The target was a UPF0033 domain-containing protein from Alphaproteobacteria. Its site consisted mainly of beta strands near the N-terminus and beyond, bordered by loops and a helix, and the binder was a nanobody.

The target sequence: MTARHRHFLDATGLVCPLPVLRARKVLQHMPEGAMLCITVTDDKAPRDFEDFCRDGGHKLESVTPVMDGIEIVILCGPKPPEEKEIAR

The starting nanobody, numbered sequentially rather than by an antibody scheme: QVQLVESGGGLVQAGGSLRLACIASGRTSDIKFMAWFRQAPGKEREFVAAIILKGGRTYYGESVKGRFTISRDNAKNTVYLQMNRLKPEDTAVYFCAANADTGYFSEYDDDADFWGQGTQVTVSS

The predicted pose of the binder on its target:
């Protein structure tokens, strides 16, 4: 496992499906094992991210209530072969 | 359209404290993240701390966690970096950075939209 810079996404105020769509775009450009910290306010988002991570091969590391929302932490999963060499 | 101005840098003995401020002006309503980076001589610029302006959630680089605190003053578009228990290796130019519009930020310095000109912090032994 390589220590890599963390990535942050403020998806507060967005409703389904926008938080997952934004996170998918960000994750496409992240290396395997890198951490994405997402803040959301939509109560449906944690379940959407559970499904998204399972389907996309990412690890849902935590779901934590915070002052003005929910923090979701995802570890980026293995890349499809065609995307491996563009991640940083 | 956004200007960032840092202040509070200076010379301090090891073990001492400094408080940096970054004042944002211009079209600040779209700023979502503000952050501090630093660059020591001969080194790459490194992430120090970030704050989400809505809600105040904070993140810290590993080398400063527990010693530095980032905070904000919502009324003044100002972000602070309280630096305690300073070490000689904290010597660097400290830059304020901000991101707007996308909601995305990372510890890489090429993801910041706006930059201040930096303030020198020197920690003597």
């Amino acid at each position: 496992m390589t220590a890599r810079h963390r990535h942050f996404l403020d998806a507060t105020g967005l409703v389904c499906p926008l938080p997952v769509l934004r996170a998918r775009k960000v994750l496409q450009h992240m290396p395997e094992g890198a951490m994405l910290c997402i803040t959301v306010t939509d109560d449906k988002a944690p379940r959407d991210f559970e499904d998204f991570c399972r389907d996309g091969g990412h690890k849902l590391e935590s779901v934590t209530p915070v002052m003005d929302g929910i923090e979701i932490v995802i570890l980026c999963g293995p890349k499809p072969p065609e995307e491996k060499e563009i991640a940083r | 359209q956004v200007q960032l101005v840092e202040s509070g840098g200076g010379l301090v003995q090891a073990g001492g404290s400094l408080r940096l401020a970054c004042i944002a002006s211009g079209r600040t309503s779209d700023i979502k993240f503000m952050a501090w980076f630093r660059q020591a001589p001969g080194k790459e610029r490194e992430f120090v701390a970030a704050i989400i302006l809505k809600g105040g959630r904070t993140y810290y680089g590993e080398s400063v966690k527990g010693r530095f605190t980032i905070s904000r003053d919502n009324a003044k578009n100002t972000v602070y970096l309280q630096m305690n228990r300073l070490k000689p290796e904290d010597t660097a130019v400290y830059f304020c950075a901000a991101n707007a519009d996308t909601g995305y930020f990372s510890e890489y310095d090429d993801d910041a939209d706006f930059w201040g000109q930096g303030t020198q912090v020197t920690v003597s032994s």

All structures and outcomes here were computed, and none was measured. In the starting model, the nanobody's CDR3 ran along the target's Arg6 to Asp10, pairing backbone to backbone, while CDR1 and CDR2 approached Phe8 and Asp10. Each variant was compared with the parent sequence, meaning the best design up to that point.

We begin in CDR3, with tyrosine in place of Phe105 and serine in place of Glu107. This variant ranked far worse. Phe105 had rested on the target's Phe8, and Glu107 had formed a salt bridge with the target's Arg6. The variant could not be placed reliably, and either the added hydroxyl or the lost charge could have been responsible.

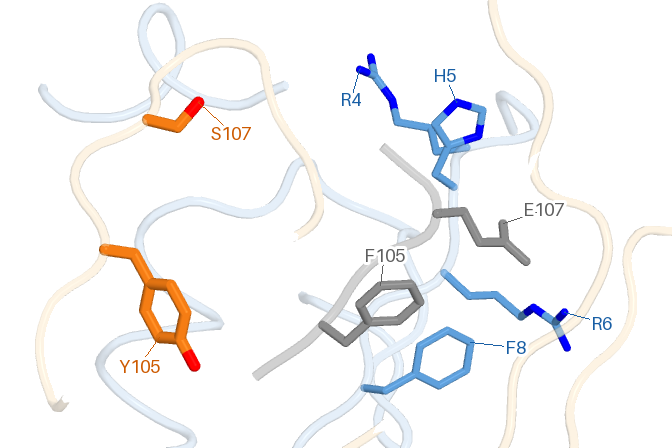
Tyrosine at 105 and serine at 107, overlaid on the parent's pose near the target's Arg6 and Phe8, with old side chains gray, new ones orange and target residues blue. Dashes in these pictures mark polar contacts in a single prediction; the text counts only contacts that most of the models share.

With isoleucine in place of Phe33, in CDR1, predicted affinity increased, and this became the parent sequence. The phenylalanine had lain against the target's Phe8 and Asp10, whereas isoleucine only grazed Phe8, and CDR3's salt bridges to the target's Arg88 disappeared. These contacts did not explain the gain.

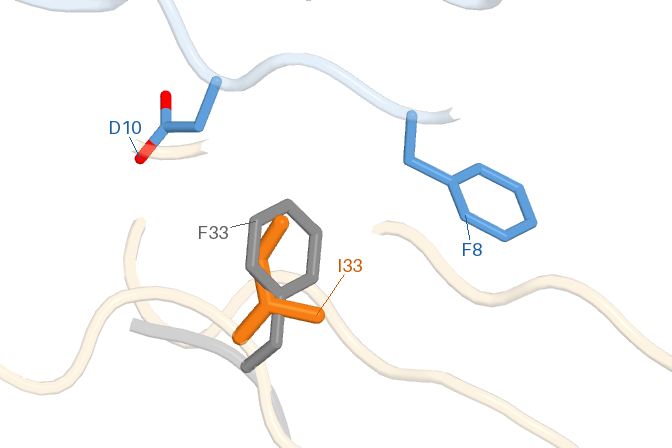
Isoleucine in place of Phe33, beside the target's Phe8 and Asp10.

Next came phenylalanine in place of Ile52, in CDR2, and valine in place of Thr102, in CDR3. The pair ranked far worse. Yet the ring extended position 52's reach from the target's Asp10 to Phe8 and Leu9, and valine settled against the target's Arg22, which threonine had only brushed. More contact did not mean a better design.

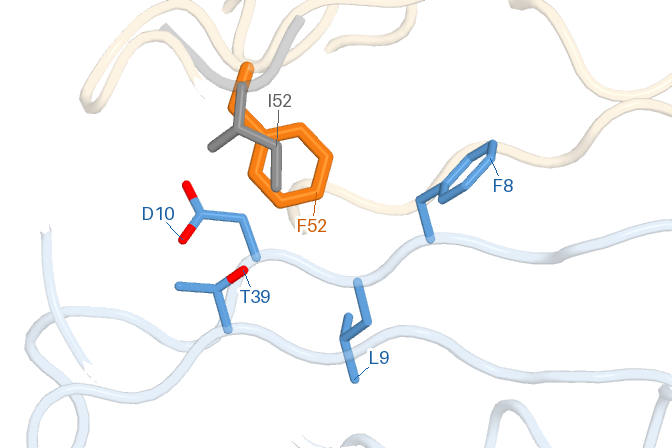
Phenylalanine in place of Ile52, with the target's Phe8, Leu9, Asp10 and Thr39.

Valine in place of Tyr104, in CDR3, sharply decreased predicted affinity. The tyrosine had hydrogen-bonded to the target's His7 and leaned on both His7 and the helix residue Val26. Without it, no dependable pose emerged, plausibly because valine has neither the reach nor the polar tip.

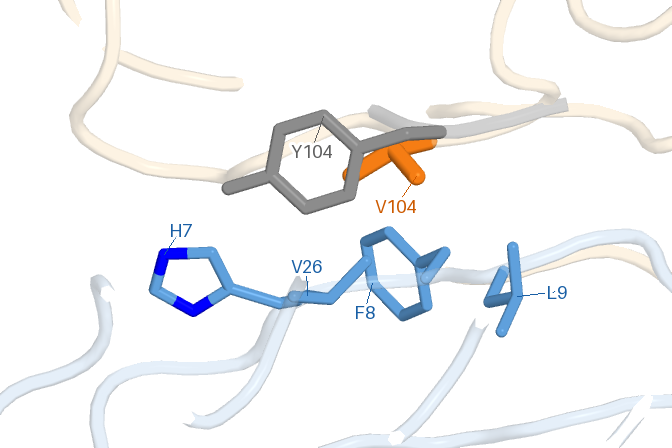
Valine in place of Tyr104, near the target's His7 and Val26.

Arginine in place of Lys54, in CDR2, together with aspartate in place of Ser106, in CDR3, ranked far worse. Arginine drew closer to the target's Thr12, and aspartate added a hydrogen bond to the target's His5. However, the binder's Glu107 left His5 and its Tyr108 left His7, so a new charge next to Glu107 may have unsettled the loop.

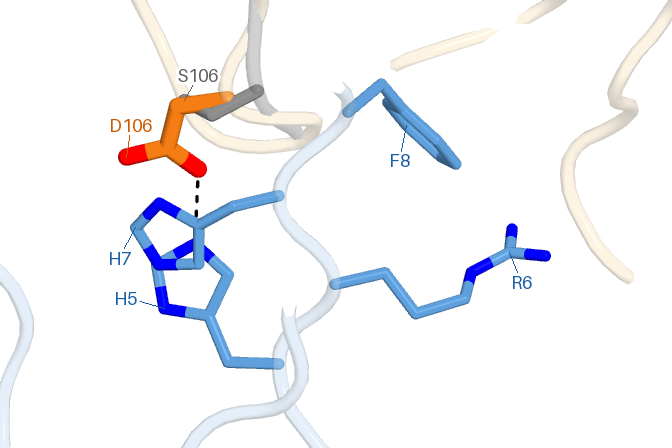
Aspartate in place of Ser106, along the target's His5 to Phe8.

For glutamate in place of Gly55, in CDR2, with asparagine in place of Phe105, predicted affinity decreased greatly. The glycine had sat close to the target's Asp68, and the phenylalanine on its Phe8. The binding mode became uncertain. Charge repulsion and the loss of hydrophobic packing were both possible causes.

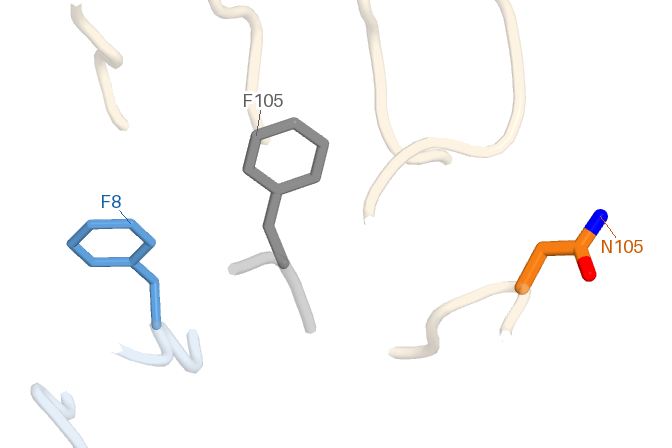
Asparagine in place of Phe105, overlaid on the parent's pose by the target's Phe8.

The next variant combined phenylalanine in place of Ile52 with arginine in place of Lys54. It ranked better and became the parent sequence. Phe52 spread across the target's Phe8, Leu9, Asp10 and Thr39, while Arg54 lay against Thr12. The binder's Lys32 and Ile33 also closed in on Asp10, and Ile33 on Phe8. Neither replacement could take sole credit, but suspicion for the earlier setbacks shifted to their partners, Val102 and Asp106.

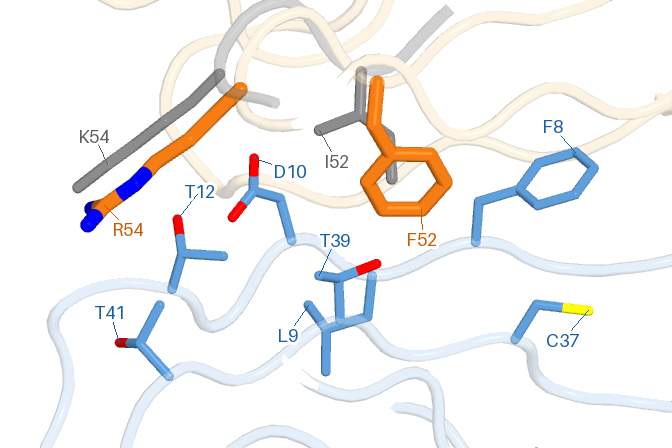
Phenylalanine at 52 and arginine at 54, facing the target's Phe8, Asp10, Thr12 and Thr39.

Isoleucine in place of Phe105, paired with aspartate in place of Ser106, brought a large decrease in predicted affinity. Isoleucine kept the backbone bond and packing with the target's Phe8. Aspartate touched the target's His5, and the binder's Glu107 again lost hold of that histidine, while CDR1 loosened. The recurring pattern pointed toward the aspartate.

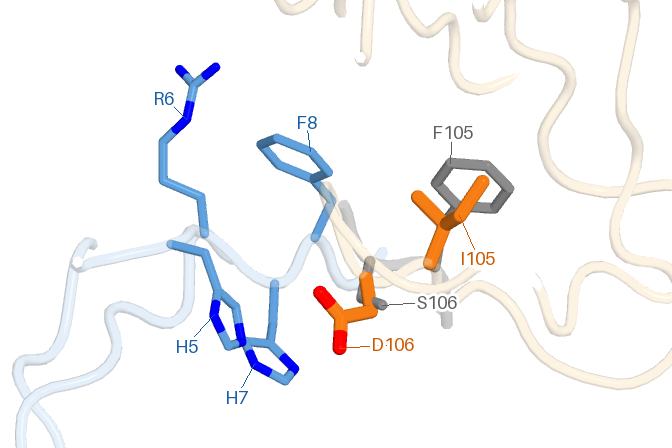
Isoleucine at 105 and aspartate at 106, beside the target's His5, His7 and Phe8.

Arginine in place of Lys32, in CDR1, ranked about the same, so the parent sequence stayed. Lysine had simply touched the target's Asp10, and arginine added a salt bridge there and a hydrogen bond to Thr12. Such polar bonds may barely repay the cost of displacing water.

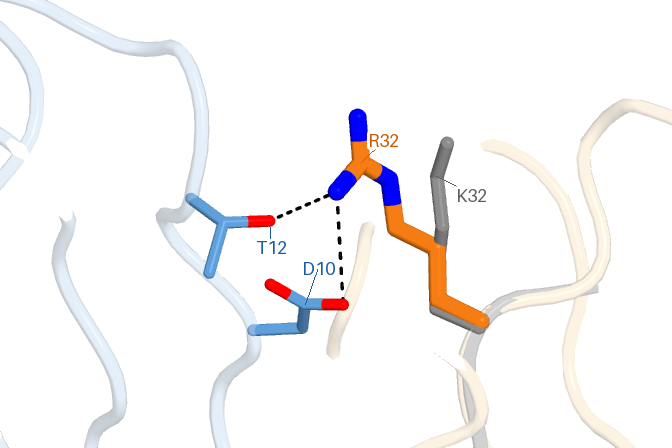
Arginine in place of Lys32, with the target's Asp10 and Thr12.

With valine in place of both Thr102 and Tyr104, the design ranked far worse. No trustworthy pose remained, and the tyrosine's hold on the target's His7 and Val26 was gone. Valine at 104 had done as much alone, so little was learned about position 102.

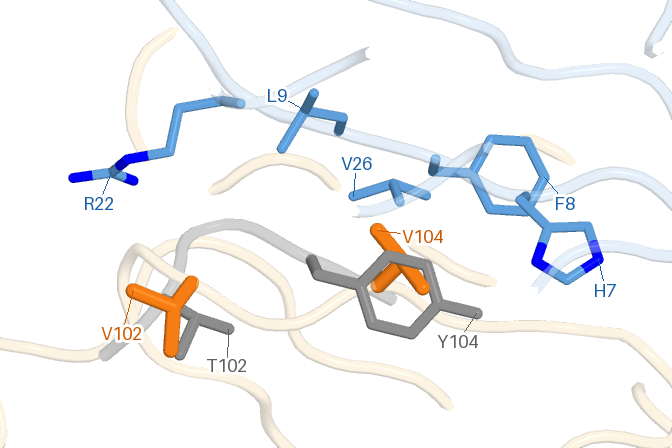
Valines at 102 and 104, near the target's His7, Arg22 and Val26.

Then came tyrosine in place of Phe105 and aspartate in place of Ser106. Predicted affinity decreased steeply. The original residues had contacted the target's Phe8 and His7, respectively, but this variant found no convincing position. Both replacements had appeared in poor variants before, and their effects could not be separated.

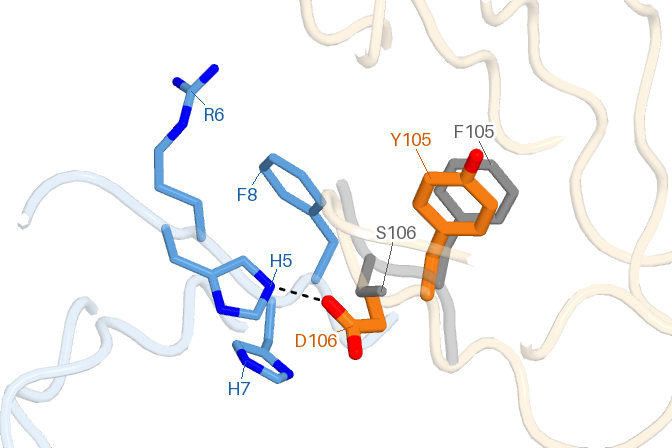
Tyrosine at 105 and aspartate at 106, by the target's His7 and Phe8.

Threonine in place of Phe52, with serine in place of Tyr108 in CDR3, ranked worse. Threonine reached only the target's Asp10, and serine hardly met His5, where tyrosine had covered His5 and His7. CDR1 lost contacts too. Smaller side chains probably left both patches underfilled.

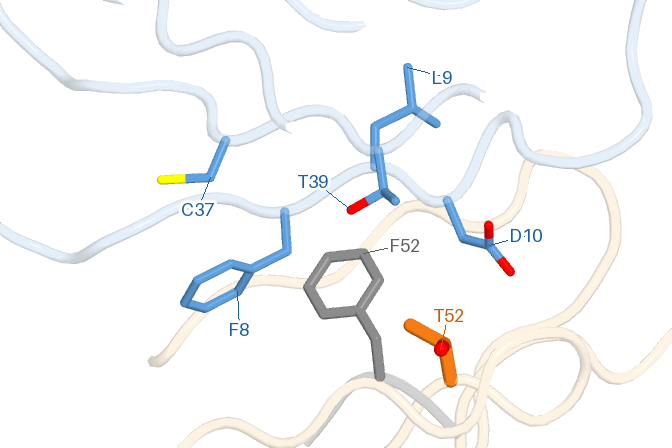
Threonine in place of Phe52, over the target's Phe8, Leu9, Asp10 and Thr39.

Serine in place of both Gly55 and Gly103 decreased predicted affinity markedly. Each serine added a hydrogen bond to the target's Asp10, and CDR3's backbone pairing survived at 103. But the binder's Lys32 and Ile33 withdrew from Asp10, suggesting that even small side chains crowded this spot.

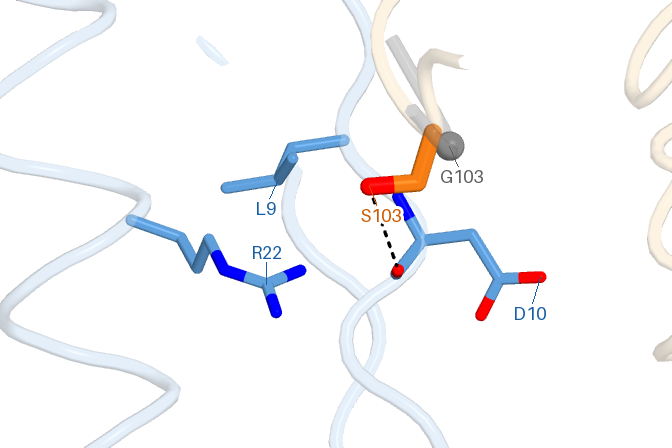
Serine in place of Gly103, near the target's Leu9, Asp10 and Arg22.

With tyrosine in place of Arg54 and phenylalanine in place of Tyr108, the variant ranked worse. Position 54 gave up the target's Thr12 and found no lasting partner. Phenylalanine retained the target's His5 and His7 and also reached Arg88, which made the loss of arginine the likelier cause, though an unproven one.

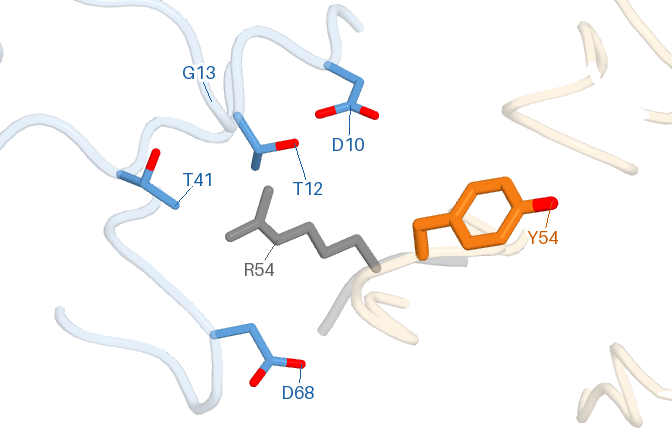
Tyrosine in place of Arg54, near the target's Thr12 and Asp68.

Histidine in place of both Ile33 and Tyr108 ranked far worse. His33 came away from the target's Phe8 and Asp10, and His108 kept His5 but not His7. The binder's framework Phe47 also left the target's Phe8. These more polar rings seemed poor substitutes for hydrophobic packing.

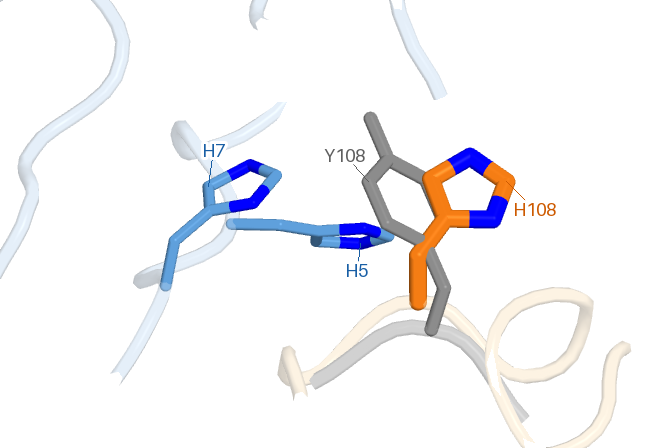
Histidine in place of Tyr108, beside the target's His5 and His7.

Predicted affinity decreased substantially with asparagine in place of Tyr104 and lysine in place of Tyr108. Asparagine touched the target's Leu9 and Val26, and lysine its His5, but both lost His7. That histidine apparently favored aromatic neighbors.

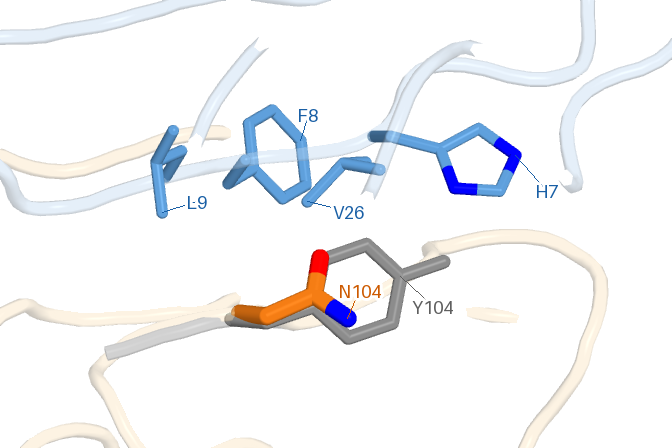
Asparagine in place of Tyr104, among the target's His7, Leu9 and Val26.

Alanine in place of Thr58, in CDR2, along with isoleucine in place of Phe105, ranked better and gave a new parent sequence. Position 58 had no stable target contact before or after. Ile105 preserved the interactions with the target's Phe8, while the binder's Ala50 now reached Phe8 and its Ile33 reached Leu9. A more compact side chain may have let the neighbors settle closer, although the alanine could also have contributed indirectly.

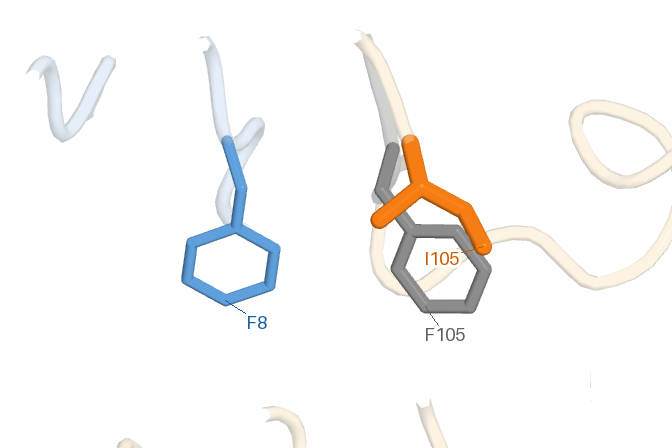
Isoleucine in place of Phe105, against the target's Phe8.

Valine in place of Gly103, with methionine in place of Ile105, caused a large decrease in predicted affinity. Both backbone bonds persisted, but methionine no longer packed against the target's Phe8. Valine pressed on the target's Asp10 and the binder's Lys32 lost that contact, echoing the apparent crowding with serine.

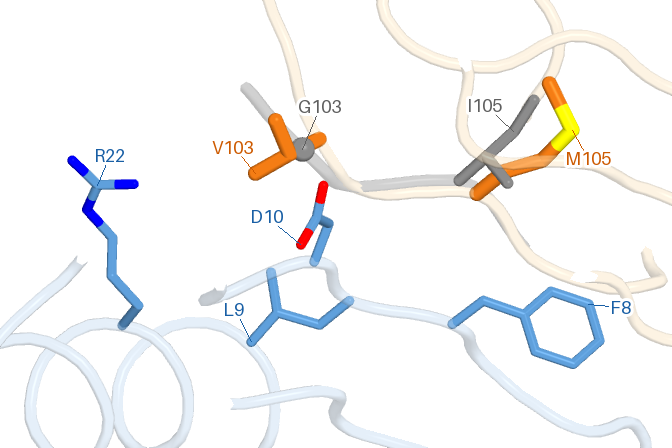
Valine at 103 and methionine at 105, along the target's Phe8 to Asp10.

The best design overall therefore carried Ile33, Phe52, Arg54, Ala58 and Ile105, and ranked far better than the start. Its modelled interface was confident, and included salt bridges from the binder's Arg54 to the target's Asp68 and from its Asp110 and Asp111 to the target's Arg88.

The final sequence: QVQLVESGGGLVQAGGSLRLACIASGRTSDIKIMAWFRQAPGKEREFVAAIFLRGGRAYYGESVKGRFTISRDNAKNTVYLQMNRLKPEDTAVYFCAANADTGYISEYDDDADFWGQGTQVTVSS

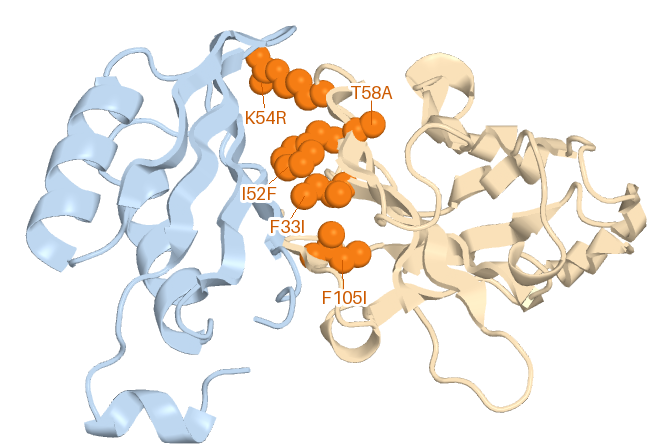
The final complex, with the target pale blue, the binder pale orange and side chains that differ from the start as orange spheres.

So what did this target want? The predictions favored a CDR3 paired with the target's backbone at Arg6, Phe8 and Asp10, and hydrophobic side chains around Phe8: isoleucine at binder positions 33 and 105, phenylalanine at 52, and the ring of Tyr59. They favored tyrosine at 104 and an aromatic at 108 around the target's His7. Complementary charges lined the rim, with the binder's Arg54, Arg57 and Glu107 meeting the target's Asp68, Glu71 and Arg6.

The clearest thing to avoid was trading the binder's Tyr104 for a small side chain. On the evidence of paired replacements only, the predictions also disfavored replacing Gly55 or Gly103, valine at 102, aspartate at 106, and tyrosine, asparagine or methionine at 105. Extra hydrogen bonds did not by themselves raise predicted affinity, and the favored design kept its neighboring side chains closely packed along the target's strand.